The surface that the binder covered was made mostly of β-strands, where tryptophan and isoleucine side chains lay among polar ones, with a short helix at one edge offering methionine and lysine. It belonged to the P/Homo B domain of the dibasic-processing endoprotease of Schizosaccharomyces pombe, and the binder was a nanobody. All structures and binding effects described here were computed, not measured.

Target sequence: VNPQTWLIAPEINVNKSFGSVNNETITEMVSEFTVTKDMIEKSNFKRLEHVTVRVCIPFNRRGALEILLESPSGIRSILASERPYDENSKGFLDWTFMTVQHWAEPPEGVWKLLVNDRSGGKHEGTFENWQLALWGESEN

Starting nanobody: EVQLVESGGGLVQPGRSLTLSCAASGFTFSTTAMGWYRQAPGKQRELVAAIFYSITRYADSVKGRFTISRDNAKNSIYLQMNSLRPEDTALYYCAAQDTETIELYWGQGTQVTVSS

The predicted pose of the binder on its target:
């Protein structure tokens, strides 16, 4: 049985408003984080199992948000889909998503978090920060 | 200055339970990934359990027997070790991940010995 390991990336501060902001409509936000070879070596990270993404995205219609994670391999997982009946007006505050859709993918490279307002600019909020964490096995 | 102080180790008989504690200071506790590692004589240090916000992860050898928990009010993490076995004998270390460098800070360790 292979030993377990983890790699918690630094928190990424975005701090940008989106939705209907200052006479603009900004419905698609992207933020990237690069998992470097050095990070992989320091954690001795060999085999990816689970990925978690913690976000803070205050938004006045939570159900209008779609959140996707794109791995370095270009594979996208859905962390949150549009949910029309979710009328929550606070958004995703310190919220953690988990996905297994990237199991066994190479972890090194660019990870992208896509945060989309599917209301067509009827609402507003701020993409404050997010934090990637990789969970898996180390090489022995 | 980061400080991690383990306590609760000791000599126990197989099948018994023990709770380890780690008091932390010098960093923002609630946002820092922390864990328990152990090192038996002649072996490499290995991850036993990790906690980050509400997410926990365990080594396969301890799943179902050990539970990690966190108390933010006391700036402490705990390891509840049930159904202890001689193979669990090791020096147990508390660890915290530096949020910028991803390197681990270590405590001094607390000895757990499981024997008849």
């Amino acid at each position: 049985v292979n030993p377990q390991t983890w790699l918690i990336a630094p928190e990424i501060n975005v701090n940008k408003s989106f939705g209907s902001v200052n006479n603009e409509t900004i419905t698609e936000m992207v933020s990237e984080f690069t998992v470097t070879k050095d990070m992989i070596e320091k954690s001795n990270f060999k085999r990816l199992e689970h990925v978690t993404v913690r976000v803070c995205i205050p938004f006045n219609r939570r159900g209008a948000l779609e959140i996707l994670l794109e791995s370095p391999s270009g594979i996208r997982s859905i962390l949150a889909s549009e949910r029309p009946y979710d009328e929550n007006s606070k958004g995703f505050l310190d919220w953690t998503f988990m996905t297994v859709q990237h199991w066994a993918e190479p972890p090194e490279g660019v990870w992208k978090l896509l945060v989309n307002d599917r209301s067509g600019g009827k609402h507003e909020g701020t993409f404050e920060n997010w934090q990637l964490a990789l969970w898996g096995e180390s090489e022995n | 200055e980061v400080q991690l102080v383990e306590s609760g180790g000791g000599l126990v008989q197989p099948g018994r339970s023990l709770t380890l504690s780690c008091a932390a200071s010098g960093f923002t506790f609630s946002t820092t990934a922390m864990g328990w590692y152990r090192q038996a004589p002649g072996k490499q240090r290995e991850l036993v359990a990790a906690i980050f916000y509400s997410i926990t992860r365990y080594a396969d050898s301890v799943k179902g027997r050990f539970t990690i928990s966190r108390d933010n009010a006391k700036n402490s993490i705990y390891l509840q070790m049930n159904s202890l076995r001689p193979e669990d004998t090791a020096l147990y270390y508390c660890a915290a991940q530096d949020t910028e460098t991803i390197e681990l800070y270590w405590g001094q360790g607390t000895q757990v010995t499981v024997s008849s």

Residues were numbered sequentially along each chain, without an antibody numbering scheme. Each trial mutated the current lead, the best nanobody so far.

Trial 1 changed leucine 104 to tyrosine in CDR3, where the leucine only grazed target Trp6. The mutation was predicted to be slightly detrimental to binding, and the starting design remained the lead. Tyr104 hydrogen-bonded to the backbone of target Trp6 and rested against Lys42 and Ser43. Lost contacts elsewhere, including that of binder Phe52 with target Trp135, may have offset these gains.

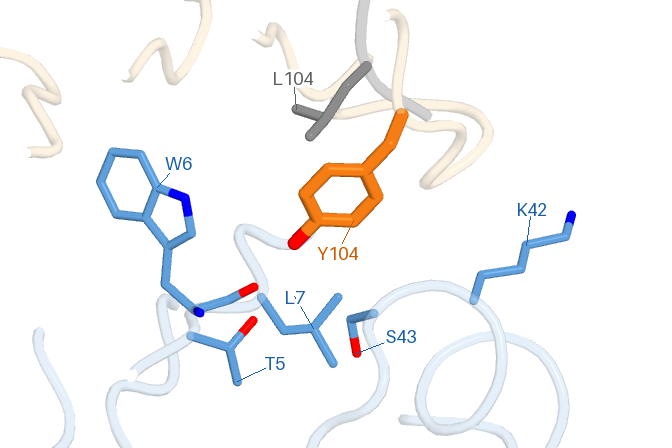
Leucine 104 (gray) to tyrosine (orange), with target residues including Trp6, Lys42 and Ser43 in blue. Here and below, any dashes link polar atoms that lie close in one sampled model; the text goes by what most predictions agree on, which may be fewer bonds.

Trial 2 changed glutamate 100 to isoleucine, at a CDR3 position with no lasting target contact. The modelled binder held on more loosely than the current lead. Isoleucine found no partner either, while binder Arg57 lost its hydrogen bond to target Gln4 and its salt bridge to Glu49, suggesting an indirect cost.

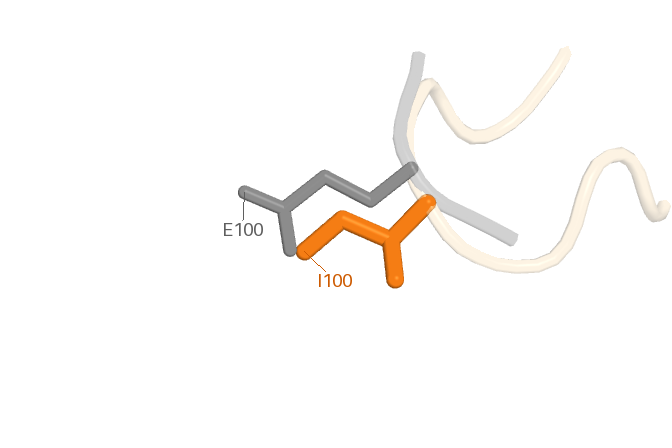
Glutamate 100 to isoleucine, with no target residue near enough to draw.

Trial 3 combined phenylalanine 52 to tryptophan, isoleucine 55 to valine, arginine 57 to phenylalanine and leucine 104 to tyrosine. The first three sat in CDR2, all touching target Trp135. Phe52 also met the target's Ile8 and Gln131, Ile55 its Thr52 and Thr96, and Arg57 its Gln4, Glu49 and His50, while Leu104 grazed its Trp6. Together the mutations left the predicted hold tighter, and all four were carried forward.

The larger ring of Trp52 lay against target Ile8, Gln131 and Ala133. Val55 kept target Thr96 and Trp135, Phe57 traded polar bonds for packing against target Gln4, His50 and Trp135, and Tyr104 again bonded to the target backbone at Trp6. Broad aromatic faces plausibly suited these strands, but no single mutation could take the credit, and Tyr104 alone had been slightly unfavorable.

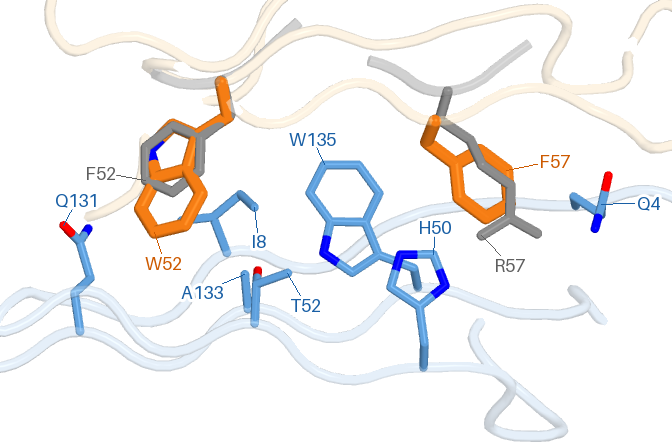
Arginine 57 to phenylalanine and phenylalanine 52 to tryptophan, with target Gln4, Ile8, His50, Gln131 and Trp135.

Trial 4 changed threonine 99 to serine in CDR3, where the threonine leaned on target Ile8. In predicted binding the variant was essentially unchanged, and it was not kept. Serine still reached Ile8, so the extra methyl group of threonine seemed dispensable.

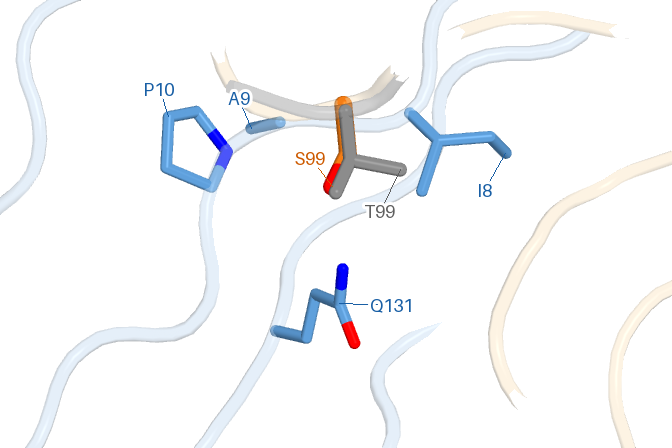
Threonine 99 to serine, with target Ile8, Ala9, Pro10 and Gln131.

Trial 5 changed phenylalanine 57 to lysine, replacing the ring that lay against target Gln4, His50 and Trp135. Computed binding came out about the same, and phenylalanine stayed. Lysine touched Gln4 and Trp135, hydrogen-bonded to Gln4 and formed a salt bridge with target Glu49. These polar bonds probably made up for the missing ring.

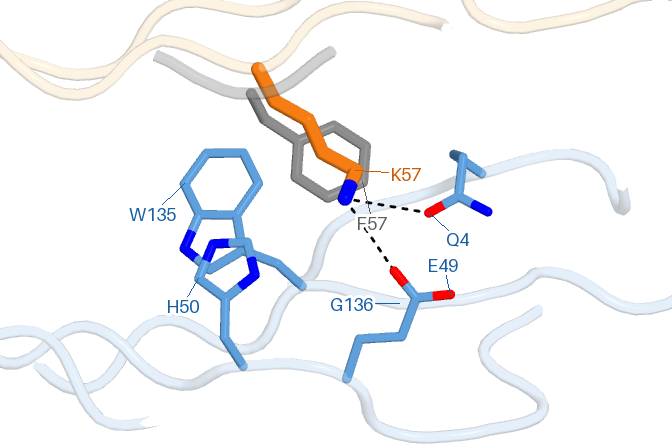
Phenylalanine 57 to lysine, with target Gln4, Glu49, His50 and Trp135.

Trial 6 changed isoleucine 102 to valine in CDR3, where the isoleucine met Met39 and Lys42 of the target helix. The mutation was predicted to be neutral and was not adopted. Valine, one carbon smaller, retained both contacts, which may explain the tolerance.

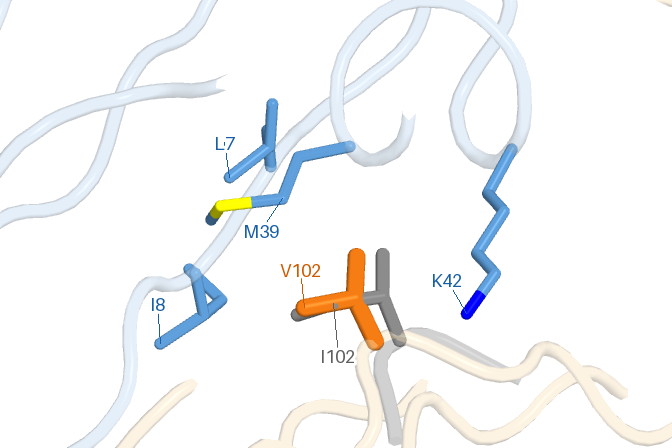
Isoleucine 102 to valine, with target Leu7, Ile8, Met39 and Lys42.

Trial 7 combined tyrosine 53 to aspartate, phenylalanine 57 to asparagine, threonine 99 to serine and glutamate 100 to tyrosine. Tyr53 had rested on the target's Arg54, Phe57 on its Gln4, His50 and Trp135, and Thr99 on its Ile8, while Glu100 brushed its Pro10. The variant was predicted to hold on far more loosely than the current lead. It could not be placed reliably on the target, so its contacts were unknown. Removing two aromatic side chains from CDR2 was a possible cause, though neither change was tested alone.

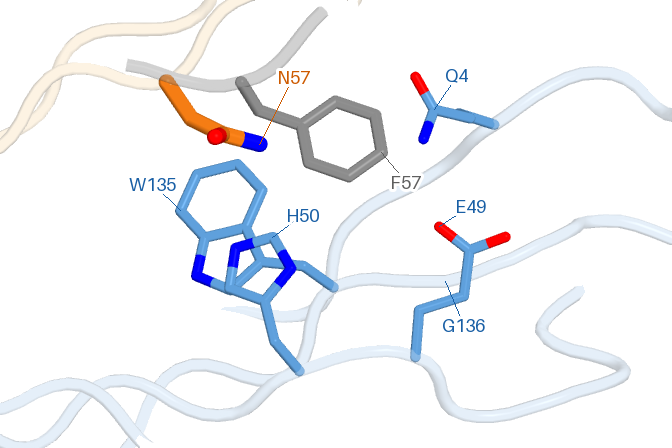
Phenylalanine 57 to asparagine, with target Gln4, Glu49, His50 and Trp135.

Trial 8 changed alanine 33 to glycine in CDR1, removing a methyl group that pressed on target Trp6 and Ile8. This left the modelled hold tighter, and the variant became the current lead. Glycine hardly reached either residue. Binder Tyr37 switched from packing against Trp6 to hydrogen-bonding with it, while binder Gln97 lost its hydrogen bond there. Extra room or backbone freedom may have let the neighbors settle better around the tryptophan.

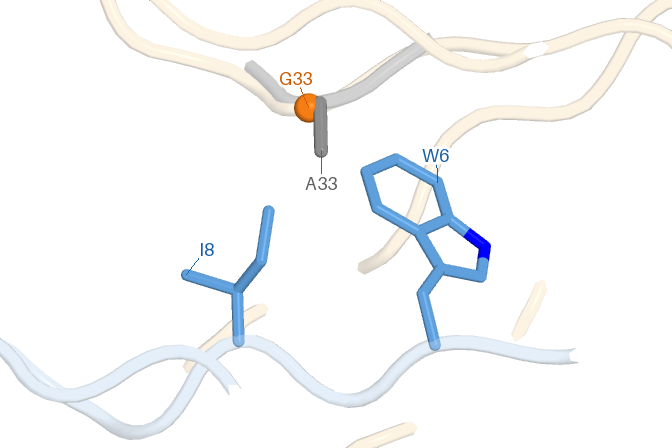
Alanine 33 to glycine, with target Trp6 and Ile8.

Trial 9 changed serine 54 to aspartate in CDR2, where the serine just reached target Thr96. Predicted binding was about level with the current lead, which stayed. Aspartate hydrogen-bonded to Thr96, but binder Trp52 lost contact with target Trp135. A new hydrogen bond often gains little, because both partners must give up bonds to water.

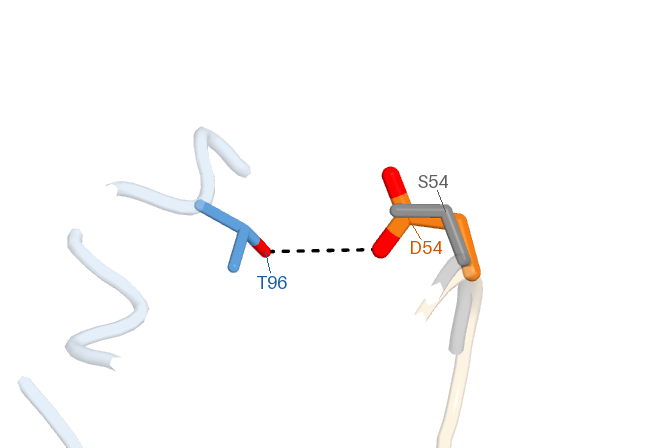
Serine 54 to aspartate, with target Thr96.

Trial 10 changed serine 54 to threonine, at the same marginal contact with target Thr96. Computed binding was again much the same, and serine was retained. Threonine made no persistent contact, so this position appeared to contribute little.

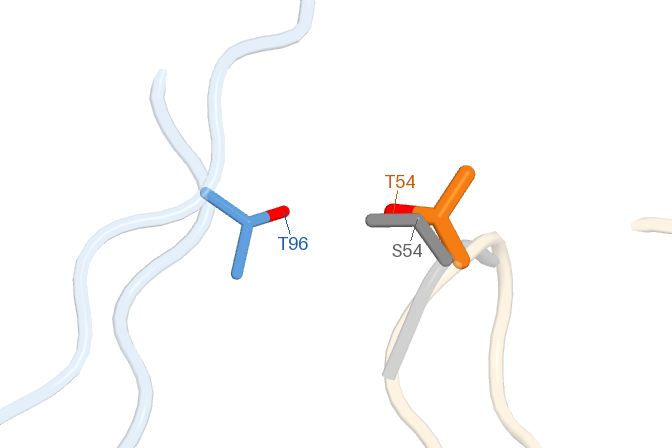
Serine 54 to threonine, with target Thr96.

Trial 11 repeated isoleucine 102 to valine, now in a lead carrying Gly33, where the isoleucine touched target Leu7, Met39 and Lys42. This time the mutation was predicted to be detrimental. Valine kept Leu7 and Met39 but lost Lys42, which it had retained in trial 6. The binder had perhaps shifted enough for the extra carbon to matter, a reminder that a neutral result may not transfer between backgrounds.

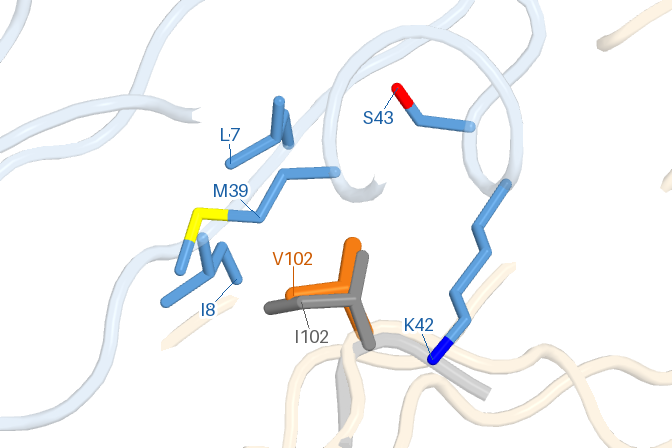
Isoleucine 102 to valine, with target Leu7, Met39, Lys42 and Ser43.

Trial 12 changed phenylalanine 57 to leucine, where the ring lay on target Gln4 and Trp135. The binder was then expected to hold on more loosely than the current lead. Leucine touched the same residues, but the binder's framework residues Gln44 and Leu47 lost target Asn140 and Thr5, respectively. Leucine may have fallen short because it offered neither the flat face of phenylalanine nor the polar bonds of lysine.

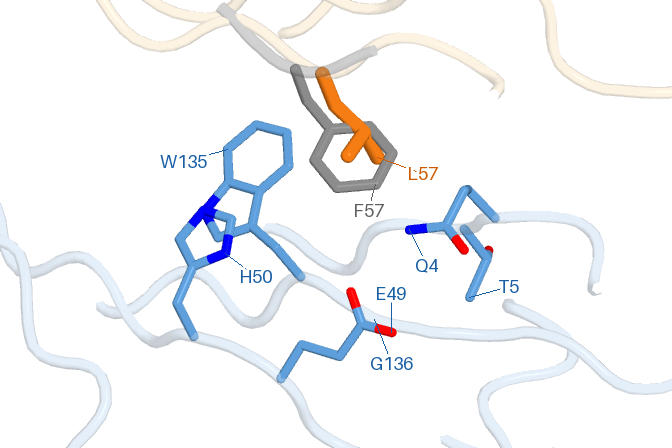
Phenylalanine 57 to leucine, with target Gln4, Thr5, His50 and Trp135.

Trial 13 changed threonine 32 to alanine, at a CDR1 position without a stable target contact. The mutation left the predicted hold far tighter and was carried forward. Alanine did not engage the target either. Binder Tyr37 returned from hydrogen-bonding to packing against target Trp6, and binder Gln97 regained its hydrogen bond to that residue. These small shifts did not explain so large a gain, which may have come from the shape of the loop.

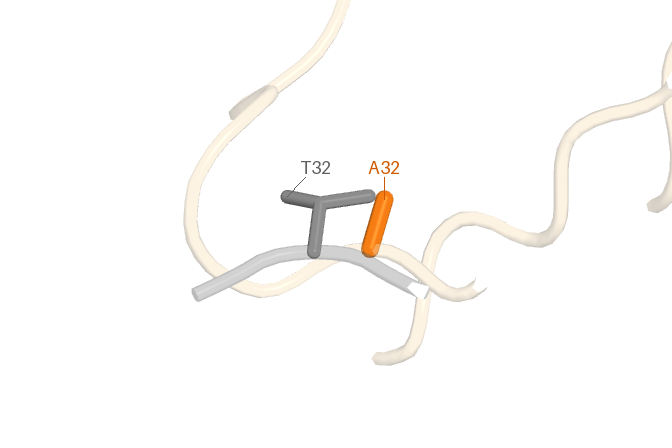
Threonine 32 to alanine, with no target residue near enough to draw.

Trial 14 changed methionine 34 to valine in CDR1, where the methionine skimmed target Trp6. In predicted binding the variant was about unchanged, and it was set aside. Valine touched Trp6 just as lightly, consistent with a minor role at the interface.

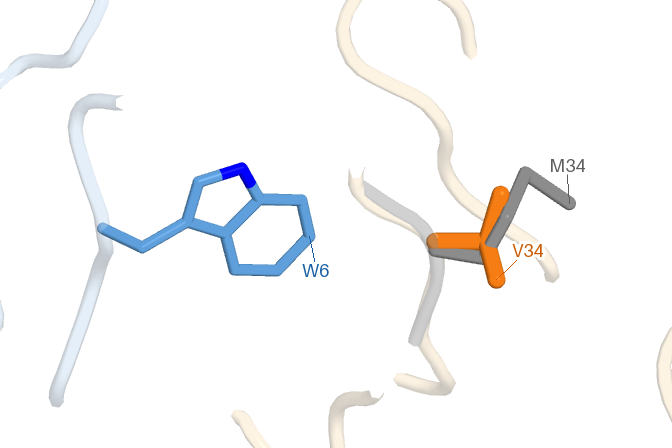
Methionine 34 to valine, with target Trp6.

Trial 15 combined tyrosine 53 to arginine, serine 54 to aspartate, glutamate 100 to threonine and isoleucine 102 to valine. Tyr53 had lain against the target's Arg54, Ser54 had grazed its Thr96, and Ile102 had met its Pro10 and Met39, while Glu100 had no steady partner. Computed binding was reduced, and the current lead stood. Arg53 formed a salt bridge with target Asp94 but brought its positive charge close to target Arg54. Asp54 bonded to target Thr96, Thr100 brushed target Pro10, and Val102 kept the isoleucine's partners. Charge repulsion, lost packing by binder Trp52 and Val55, or the smaller residue at 102 could each have contributed.

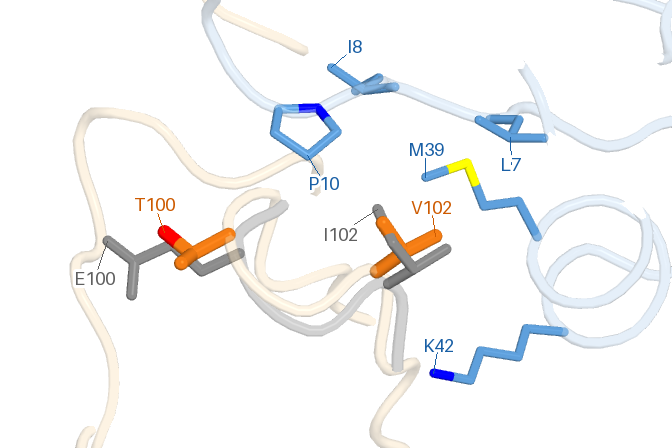
Isoleucine 102 to valine and glutamate 100 to threonine, with target Pro10, Met39 and Lys42.

The best design overall came from trial 13 and was predicted to bind far better than the start. It carried the new residues Ala32, Gly33, Trp52, Val55, Phe57 and Tyr104.

Final nanobody: EVQLVESGGGLVQPGRSLTLSCAASGFTFSTAGMGWYRQAPGKQRELVAAIWYSVTFYADSVKGRFTISRDNAKNSIYLQMNSLRPEDTALYYCAAQDTETIEYYWGQGTQVTVSS

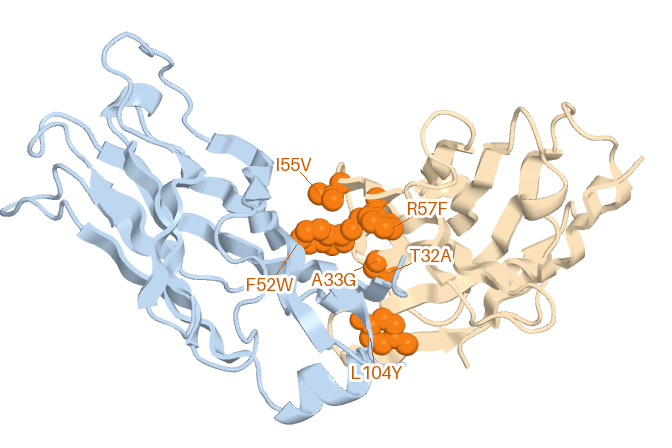
The final complex, with the target pale blue, the binder pale orange and the side chains that differ from the start as orange spheres.

The predictions favored a binder that covered the target's Trp6, Ile8 and Trp135 with aromatic and aliphatic side chains. In CDR2 this meant tryptophan at 52, valine at 55, tyrosine at 53 against target Arg54, and at 57 either phenylalanine or a lysine able to reach target Glu49. In CDR3, Gln97 and Tyr104 bonded to the target backbone, while Ile102 and Glu103 met the helix with a hydrophobic side chain and a negative charge. Small residues were favored at binder positions 32 and 33, whereas 34, 54 and 99 tolerated the substitutions tried. The predictions argued against leucine at 57, isoleucine at 100 and, once Gly33 was present, valine at 102. Less certainly, since the evidence came from combined mutations, they also disfavored asparagine at 57 and a charged residue in place of Tyr53.